Student: The target is a BTB domain-containing protein from Pyroglyphidae, with this sequence: MQANNDQQQQQQLQKNRMMISNSNNNKRKKIDFCQMEIFKKFQNPYYCVISNDEYDFICHRIFIMAMSDYFRSLFDQTEDYYDYCRKKIPRIYLKQFDNHTLESFIKFAYTLRLEHDDDDSLETLEIMKKLLEFSNYINCVEMMEYLQMKMMNFHLKNEK
The binder we start from, our first parent sequence, is a 78-residue minibinder: MSEEEKEEKLEDLEIEVLREARKKILKLMYSSSISPEDIYSKLWEVVLELLKEKSEKYSDDLVDELYEEYLEEFEEEE

The two are predicted to dock like this:
Amino acid sequence: MQANNDQQQQQQLQKNRMMISNSNNNKRKKIDFCQMEIFKKFQNPYYCVISNDEYDFICHRIFIMAMSDYFRSLFDQTEDYYDYCRKKIPRIYLKQFDNHTLESFIKFAYTLRLEHDDDDSLETLEIMKKLLEFSNYINCVEMMEYLQMKMMNFHLKNEK
Amino acid sequence: MSEEEKEEKLEDLEIEVLREARKKILKLMYSSSISPEDIYSKLWEVVLELLKEKSEKYSDDLVDELYEEYLEEFEEEE
């Protein structure tokens, strides 16, 4: 009755909390770009993982390497491998960059677009500044030029 | 040529054409000559066009292999 339902619900909550705790202790959060609807049509079987302290971002390697020679060198040199689809794929850690910066970079690598491209908010400008710092760190000329153009347009709109 | 050399040259070719295609698409974006929803499909269309130009630098065999792979991936989806 009420006590039995509470006990069963408490056991289920305990199981859920134990599963969540084990996930937090044993597994990092994951975003798999290779499984996203528009990108999974690309059948190139060469993958990589870009990680910070919180997330593993799984990507097609060629999109990342084509952004910067920095990544090609890192993937060739890394001894850190990730198990994906029964293969060992290279992983690199970029711990100094937050989730949004890395995710936005990867989206740009796939699409040549940034999320909220038409948003003129100060929050969007702050995101672009962090991405510009990242683009400079990896020496990605294409992304630096894109961000500089977007930031210039932002200033032109706000000068009126 | 060794399998390792072939793999490296295929990777070089893929990186080169993707970079060149991105530069072309970015120029279209700067001039407002492309709708945002068309960027991804146009990118691969340009990659296929650029691949046809790479036979002298890389070889017909490498270009044909990559061209066939990409064509299968992007051919149908109307």
Nothing here is measured in a lab: the structures are modelled, and each effect is called from how a structure prediction model scores the interface. Round one puts arginine in place of Leu18, histidine in place of Leu26, valine in place of Ile39 and arginine in place of Leu43. Is predicted binding higher or lower afterwards?

Tutor: Lower, by a large predicted margin, so the parent sequence stays. In the parent, Leu18 and Leu26 on helix 1 lie against the target's Ile62, Phe63 and Ala66, and its Leu112 and Glu142. Ile39 on helix 2 covers the target's Leu112 and Arg113, while Leu43 only grazes Tyr110. The variant gives no trustworthy pose, so its new contacts can't be read. Charge placed against a greasy surface is a likely cost, but four substitutions came together and none can be singled out.

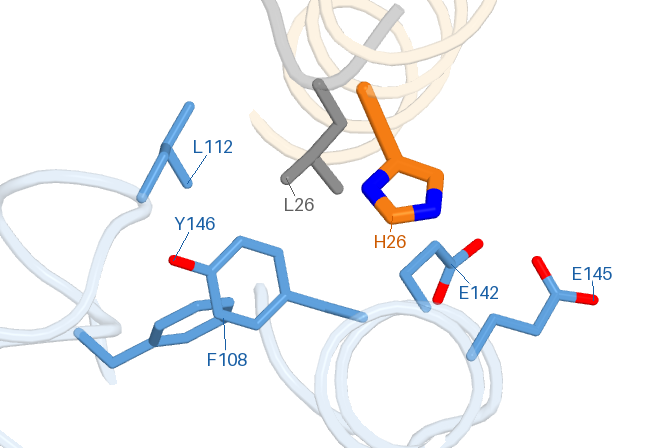
Histidine in place of Leu26, with the old side chain in gray, the new one in orange and target residues including Leu112, Glu142 and Tyr146 in blue. Each close-up shows one of several predicted models, with close polar atoms joined by dashes; only those that persist from model to model count as bonds in the text.

Student: Next, a single substitution on helix 1: arginine in place of Met29. Is this variant worse than the parent sequence at binding the target?

Tutor: No, it is predicted to be better, and by a lot, so it becomes the parent sequence. Met29 rests on the target's Leu112, whereas Arg29 just brushes Met149. Elsewhere, the binder's Glu11 trades a salt bridge with the target's Arg72 for one with Arg61, and the backbones of Ser32 and Ile34 now hydrogen-bond to Arg113. Arg29's own modelled contacts don't explain so large a gain.

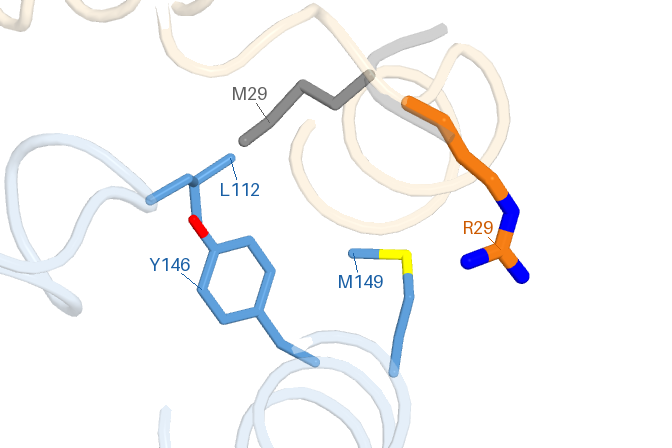
Arginine in place of Met29, near the target's Leu112, Tyr146 and Met149.

Student: Now four at once: glutamate in place of Arg22, phenylalanine in place of Leu26, aspartate in place of Ser32 and glutamine in place of Glu37. Which way does predicted affinity shift?

Tutor: Downward, and far; the parent sequence is kept. Arg22's side chain hydrogen-bonds to the target's backbone at Phe63, Ala66 and Ala109, and Leu26 lies on Leu112 and Glu142. In the loop after helix 1, Ser32 hydrogen-bonds to Arg113 and Asp118, and Glu37 on helix 2 sits against Ile38. The variant has no reliable pose to compare. Asp32 would bring negative charge near the target's Asp118, a plausible penalty, though the round can't separate the four.

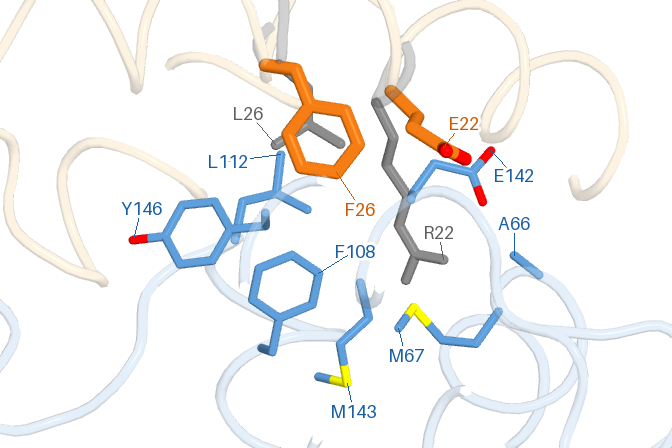
Glutamate in place of Arg22 and phenylalanine in place of Leu26, laid onto the earlier pose near the target's Ala66, Met67, Leu112 and Glu142.

Student: This round puts asparagine in place of Ile34 in the loop and, on helix 2, valine in place of Ile39, leucine in place of Tyr40 and isoleucine in place of Leu43. Higher or lower?

Tutor: Lower, the model predicts, so nothing is carried forward. Residue 34 keeps its backbone hydrogen bond to the target's Arg113. Residue 39 moves from Arg113 to Thr111 and Leu112, and residue 43 has little contact either way. Tyr40 lies against the target's Phe39, Phe63 and Tyr110; Leu40 reaches Ile38, Phe39 and Phe42 instead. The binder's Trp44 also loses its packing on Phe63. Giving up an aromatic ring among aromatic neighbors may hurt, but the effect is shared by four substitutions.

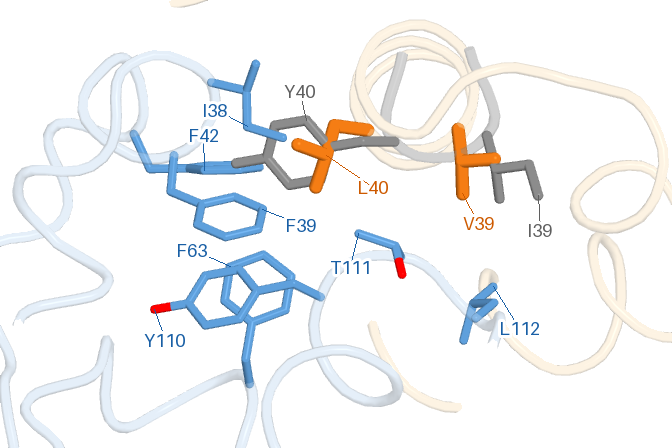
Leucine in place of Tyr40 and valine in place of Ile39, near the target's Phe39, Phe42, Phe63, Tyr110 and Leu112.

Student: Moving to helix 3, with lysine in place of Glu72 alone: is it a worse binder than the parent sequence?

Tutor: Yes, much worse by prediction, and the parent sequence stands. Neither side chain holds a steady contact with the target. The changes are remote: the binder's Glu11 pairs with the target's Arg72 rather than Arg61, Arg22 loses its hydrogen bond to the backbone of Ala66, and Ser32's backbone loses Arg113. The swap reverses a charge, which may matter, but these contacts don't account for so large a drop.

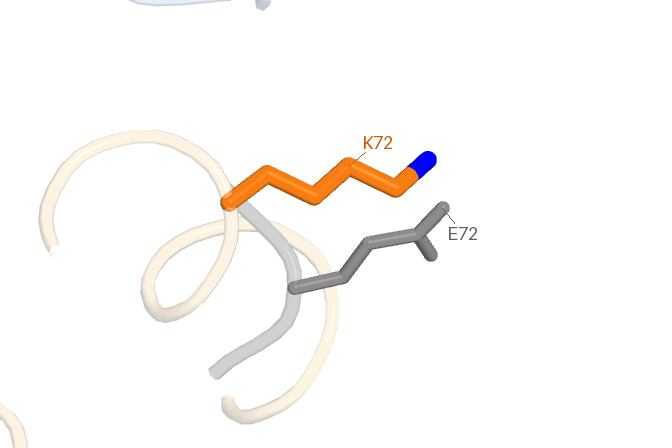
Lysine in place of Glu72 on helix 3, with no target residue close enough to be drawn.

Student: Four more: valine in place of Ile15, asparagine in place of Arg22 and methionine in place of Tyr30, all on helix 1, plus isoleucine in place of Glu69 on helix 3. In which direction does affinity move?

Tutor: Upward, according to the prediction, and all four pass into a new parent sequence. Val15 still covers the target's Met65, swapping Ala66 for Ile62. Asn22 keeps only Leu112, giving up Arg22's hydrogen bonds. Tyr30 and Glu69 had no steady contact, but Met30 now lies on Glu145, Tyr146 and Met149, and Ile69 on Gln43. Added greasy contact probably outweighs the lost hydrogen bonds, though this round alone can't say which substitution helps.

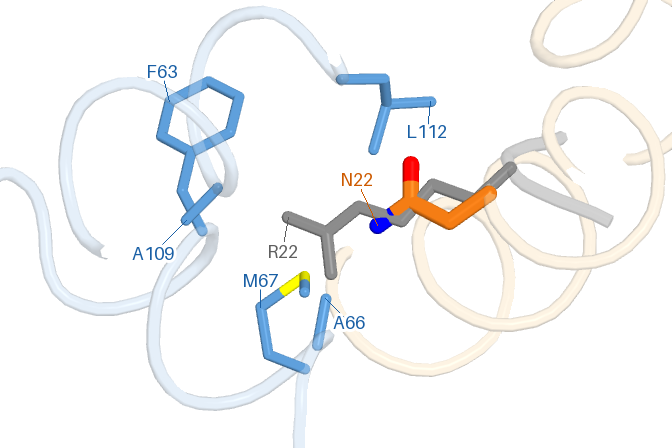
Asparagine in place of Arg22, near the target's Phe63, Ala66, Met67, Ala109 and Leu112.

Student: From that parent, alanine replaces Val15, glutamate replaces Pro36, histidine replaces Tyr40 and aspartate replaces Glu78 at the tail. Is binding higher or lower?

Tutor: Lower, as predicted, and the parent sequence is unchanged. Ala15 still meets the target's Ile62 and Met65, with a smaller side chain. Glu36 lies on Arg113 but also sits near Asp117 and Asp118, where like charges should repel. Tyr40's hydrogen bond to Lys41 disappears, leaving His40 grazing Ile38. Residue 78 touches nothing before or after. The drop belongs to the group.

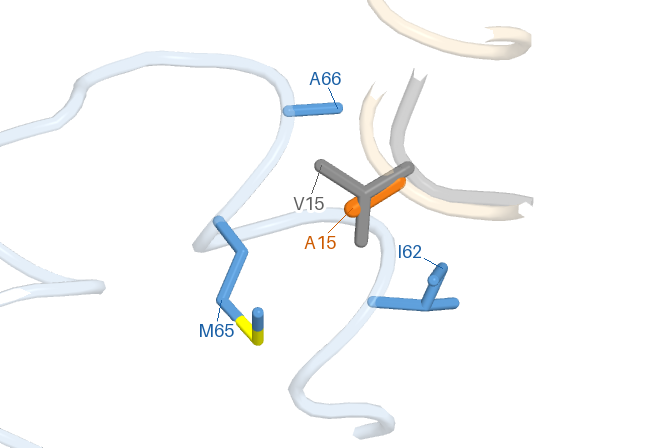
Alanine in place of Val15, near the target's Ile62, Met65 and Ala66.

Student: What about phenylalanine in place of both Leu18 and Lys23, isoleucine in place of Met30 and threonine in place of Glu78? Does that bind worse than the parent sequence?

Tutor: Yes, it is predicted to be worse, and the parent sequence remains. Phe18 gains the target's Phe42 and Ile62 but leaves Ala66. Lys23 lies on Glu142, which Phe23 hardly reaches, and Ile30 loses Met149 while keeping Glu145 and Tyr146. Position 78 is again free of contact. Losing a positive charge beside Glu142 is one likely cost among several possible ones.

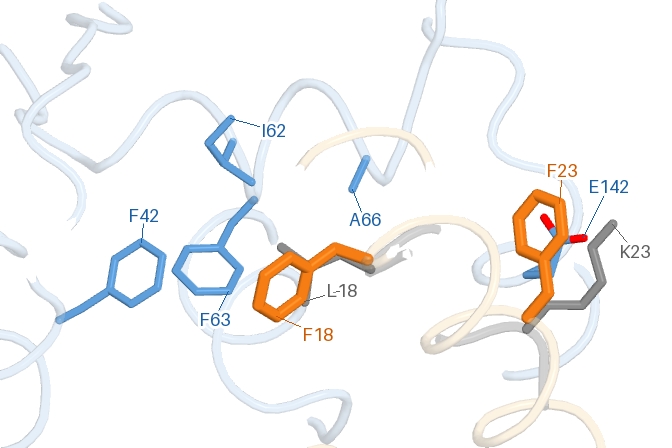
Phenylalanine in place of Leu18 and of Lys23, near the target's Phe42, Ile62, Phe63, Ala66 and Glu142.

Student: A lone substitution on helix 3 now: glutamine in place of Glu65. Which way does affinity go?

Tutor: Downward, in the prediction, so Glu65 stays. Residue 65 touches no target residue in either model. Further along the helix, though, Ile69 loses its packing on the target's Gln43, Glu72 its hydrogen bond to Gln43, and Glu73 its backbone hydrogen bond to Lys41. The helix may be settling differently, but the contacts don't show why removing this charge would do that.

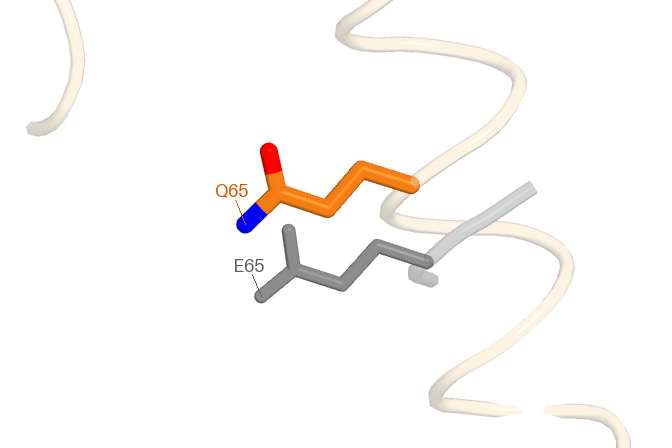
Glutamine in place of Glu65 on helix 3, with no target residue close enough to be drawn.

Student: And methionine in place of Glu77, in the tail after helix 3: higher or lower?

Tutor: Neither; predicted binding is essentially the same, and the parent sequence is retained. Glu77 has no steady contact, while Met77 lies on the target's Lys41. A greasy side chain beside a charged lysine probably adds little.

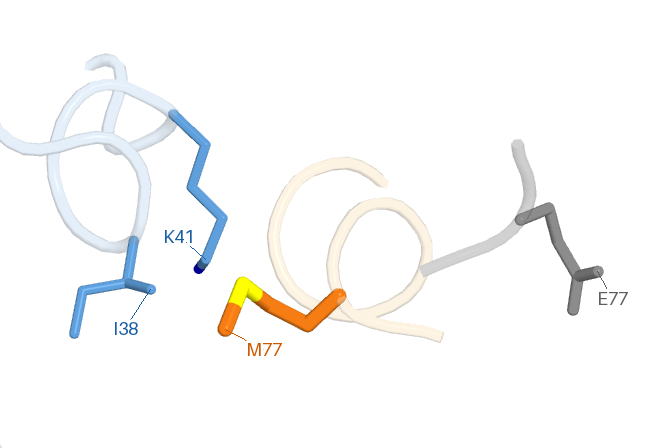
Methionine in place of Glu77, with the old binder laid onto the new pose near the target's Ile38 and Lys41.

Student: Back to helix 1, with isoleucine in place of Leu18 and nothing else changed. Is it worse than the parent sequence?

Tutor: Yes, by prediction it is worse, so Leu18 stays. Ile18 keeps the target's Phe63 and Ala66 and even adds Ile62. Meanwhile Met30 loses Glu145, Tyr40 its hydrogen bond to Lys41, and Ile69 its place on Gln43. The two side chains are equally greasy, so their different branching may be what upsets the fit.

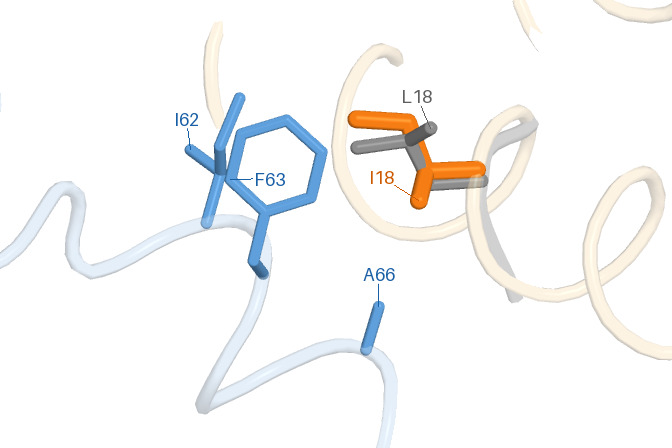
Isoleucine in place of Leu18, near the target's Ile62, Phe63 and Ala66.

Student: Next, isoleucine in place of Pro36, at the start of helix 2. In which direction does affinity shift?

Tutor: Neither direction; affinity is predicted to be about unchanged, and Pro36 is kept. Pro36 merely grazes the target's Arg113, whereas Ile36 lies on Arg113, Asp117 and Asp118. These are charged residues, so a greasy side chain likely gains little from them.

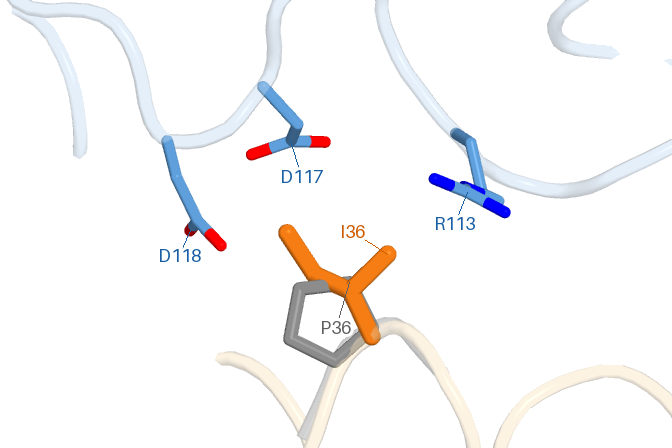
Isoleucine in place of Pro36, near the target's Arg113, Asp117 and Asp118.

Student: Position 18 again, this time tyrosine in place of Leu18, alone. Higher or lower binding?

Tutor: Lower, with a large predicted loss, and the parent sequence holds. Leu18 sits on the target's Phe63 and Ala66. With Tyr18 there is no dependable pose, so its contacts can't be described. A bulkier side chain carrying a polar hydroxyl probably suits this greasy spot poorly.

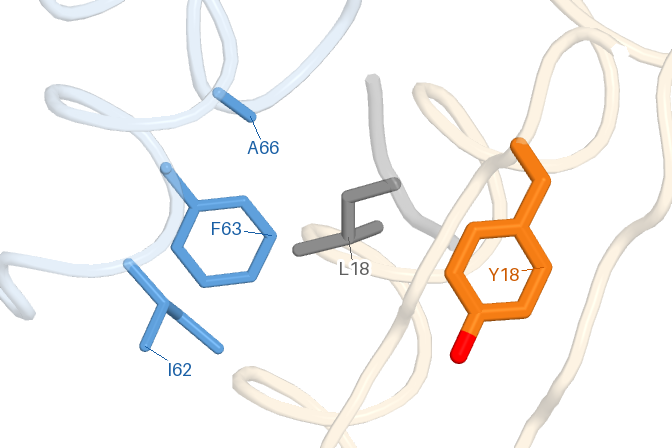
Tyrosine in place of Leu18, laid onto the earlier pose near the target's Ile62, Phe63 and Ala66.

Student: Now leucine replaces Glu7, phenylalanine replaces Arg19, tryptophan replaces Asn22 and, on helix 3, aspartate replaces Glu73. Is this variant worse than the parent sequence?

Tutor: Yes, far worse in the prediction; none of the four is kept. The whole pose shifts. Glu7's hydrogen bond to the target's Tyr46 goes, as do all of residue 73's contacts with Lys41, Phe42 and Gln43. Arg19 had a salt bridge with Asp69 and a hydrogen bond to the backbone of Met65; Phe19 packs on Ile62, Met65, Ala66 and Arg72. Trp22 gains Phe63 and Tyr110 beside Leu112. Extra greasy contact apparently doesn't repay the lost polar ones, though the blame is shared.

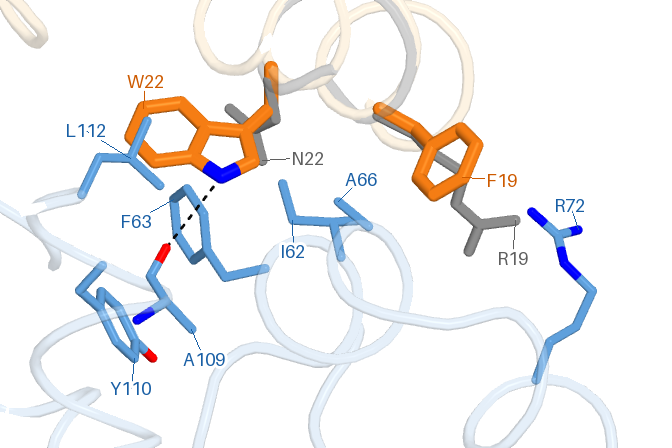
Phenylalanine in place of Arg19 and tryptophan in place of Asn22, with the old binder laid onto the new pose near the target's Ile62, Ala66, Arg72, Tyr110 and Leu112.

Student: Another helix 1 set: phenylalanine in place of Glu7 and of Glu11, tryptophan in place of Asp12 and isoleucine in place of Arg19. Which way does affinity move?

Tutor: Downward, the model expects, and the parent sequence stays put. Glu11's salt bridge with the target's Arg61, Asp12's with Arg72 and Arg19's with Asp69 all vanish, along with Glu7's hydrogen bond to Tyr46. In exchange, Phe11 packs on Tyr46, Arg61, Ile62 and Met65, Trp12 on Met65 and Ile19 on Ala66. Unpaired charges on the target are a likely cost, but not one that can be assigned to a single position.

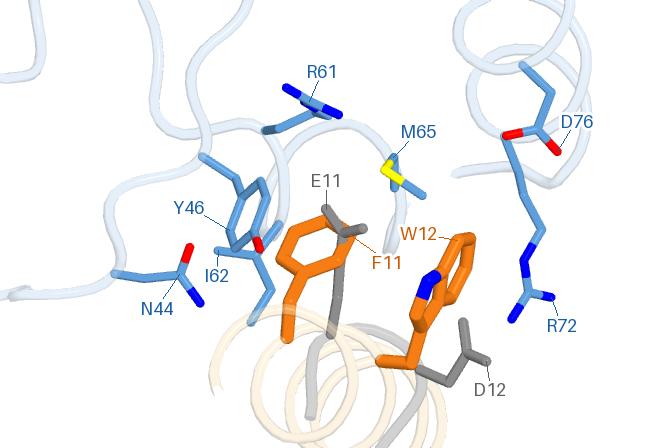
Phenylalanine in place of Glu11 and tryptophan in place of Asp12, near the target's Tyr46, Arg61, Ile62, Met65 and Arg72.

Student: A subtle one on helix 1: leucine in place of Ile25. Higher or lower?

Tutor: Lower, by prediction, so Ile25 remains. Both side chains pack on the target's Leu112. The only listed loss is remote, the backbone hydrogen bond from Glu73 to Lys41. Size and greasiness match, so the difference in shape may matter, but the contacts explain little.

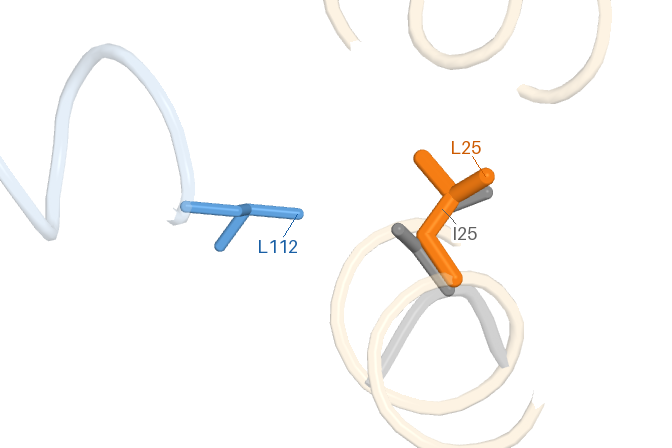
Leucine in place of Ile25, near the target's Leu112.

Student: Then alanine in place of Met30, by itself. Does it bind worse than the parent sequence?

Tutor: Yes, it is predicted to be worse, and Met30 is kept. Met30 covers the target's Glu145, Tyr146 and Met149; Ala30 has no steady contact, and Leu26 also loses Tyr146. Alanine is probably just too small to reach this surface. With nothing else changed, the loss can be put down to this position.

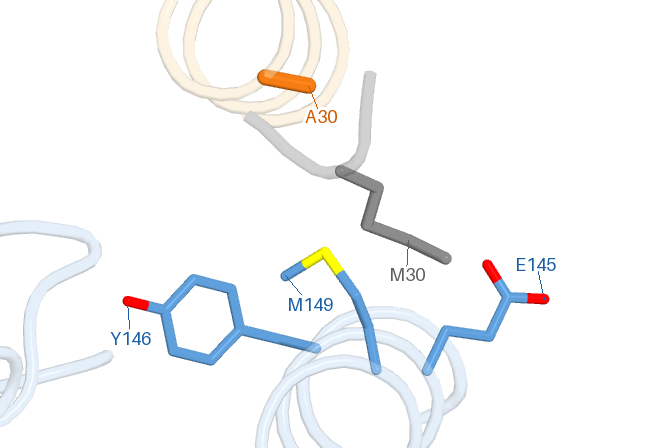
Alanine in place of Met30, near the target's Glu145, Tyr146 and Met149.

Student: Four on helix 1: leucine in place of Glu7, isoleucine in place of Val15, histidine in place of Arg19 and glutamate in place of Arg29. In which direction does affinity go?

Tutor: Downward, by a wide predicted margin, leaving the parent sequence as it was. In this parent, Arg29 forms a salt bridge with the target's Asp117, despite Lys150 nearby. Glu29 pairs with Arg113 instead and sits close to Asp117, a likely repulsion. His19 loses the salt bridge with Asp69, and Leu7 the hydrogen bond to Tyr46. Ile15 actually gains Ala66. The four effects can't be separated.

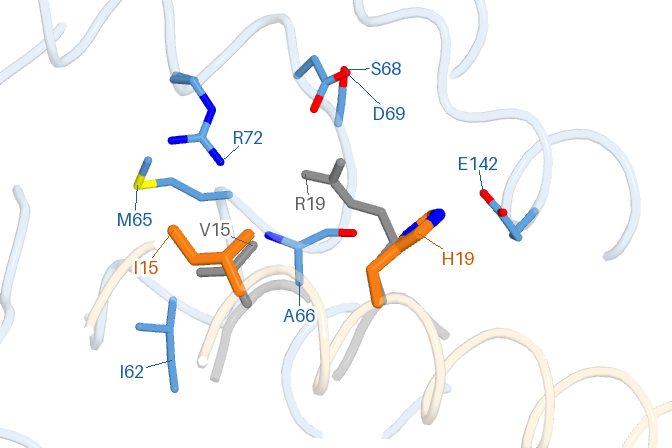
Isoleucine in place of Val15 and histidine in place of Arg19, near the target's Ile62, Met65, Ala66 and Asp69.

Student: And asparagine in place of Asp12, leucine in place of Lys23, isoleucine in place of Leu43 and alanine in place of Glu73: higher or lower?

Tutor: Lower, and predicted to be far lower, so the parent sequence stands. Asn12 loses the salt bridge with the target's Arg72 and only grazes it. Leu23 still lies on Glu142, without lysine's charge, and Ile43 gains Thr111 and Leu112. Ala73 loses every contact Glu73 had with Lys41, Phe42 and Gln43. Lost charge and polar contacts are the likeliest reason, again as a group.

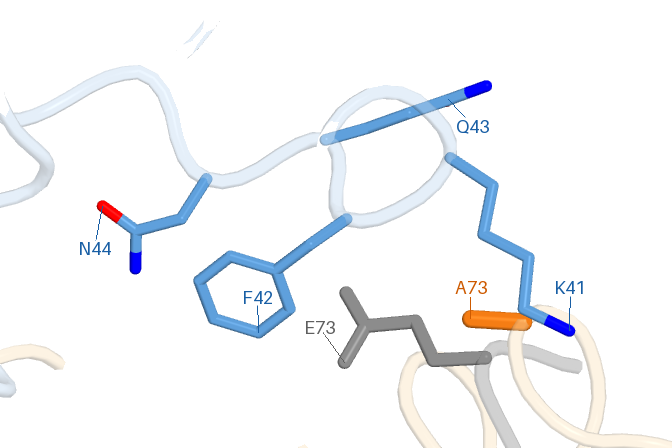
Alanine in place of Glu73, near the target's Lys41, Phe42, Gln43 and Asn44.

Student: So which design is the overall best?

Tutor: The parent sequence we end on, predicted to be far better than the starting one. It carries arginine in place of Met29, valine in place of Ile15, asparagine in place of Arg22, methionine in place of Tyr30 and isoleucine in place of Glu69: MSEEEKEEKLEDLEVEVLREANKKILKLRMSSSISPEDIYSKLWEVVLELLKEKSEKYSDDLVDELYEIYLEEFEEEE

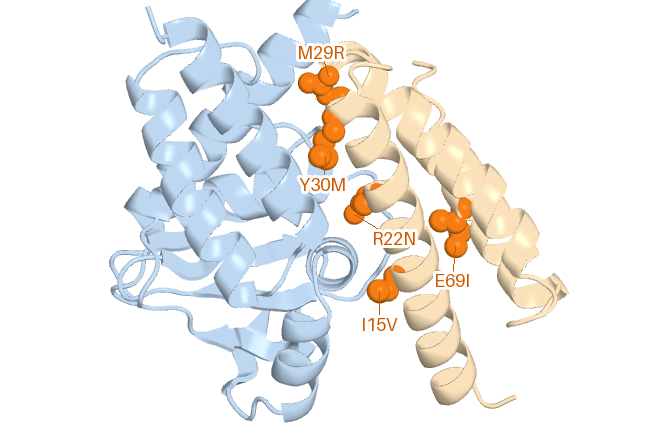
The whole final complex, with the target in pale blue, the binder in pale orange and the side chains that differ from the start as orange spheres.

Student: What does this target want from a binder, then?

Tutor: The predictions favor a helix 1 with a greasy face and charged flanks. Leucine at 18 suits the target's Phe63 and Ala66: isoleucine or tyrosine alone is predicted to be worse, and arginine and phenylalanine fell within losing groups. Isoleucine at 25 is preferred to leucine against Leu112. Position 30 needs a long greasy side chain for Tyr146 and Met149, since alanine alone loses ground. Leu26 and Ile39 also look worth keeping, though they were only tested in groups.

Arginine at 29 gives the clearest single gain, and pairing with Asp117 may be part of it. Keep acids at 11 and 12 for the target's Arg61 and Arg72, a base at 19 for Asp69, and glutamate at 7 and 73 for Tyr46 and the stretch from Lys41 to Gln43. That advice is more tentative, because those positions changed only in company. Glutamate at 65 and 72 is favored by single substitutions, for reasons the contacts leave unclear. Position 22 is unsettled: asparagine arrived in a winning group, yet arginine made more contacts.

Positions 36 and 77 tolerate a greasy swap without predicted gain. What to avoid is trading charge pairs for greasy bulk, setting acids beside Asp117 and Asp118, and assuming that more contacts mean tighter binding: isoleucine at 18 touched more of the target and was still predicted to be worse.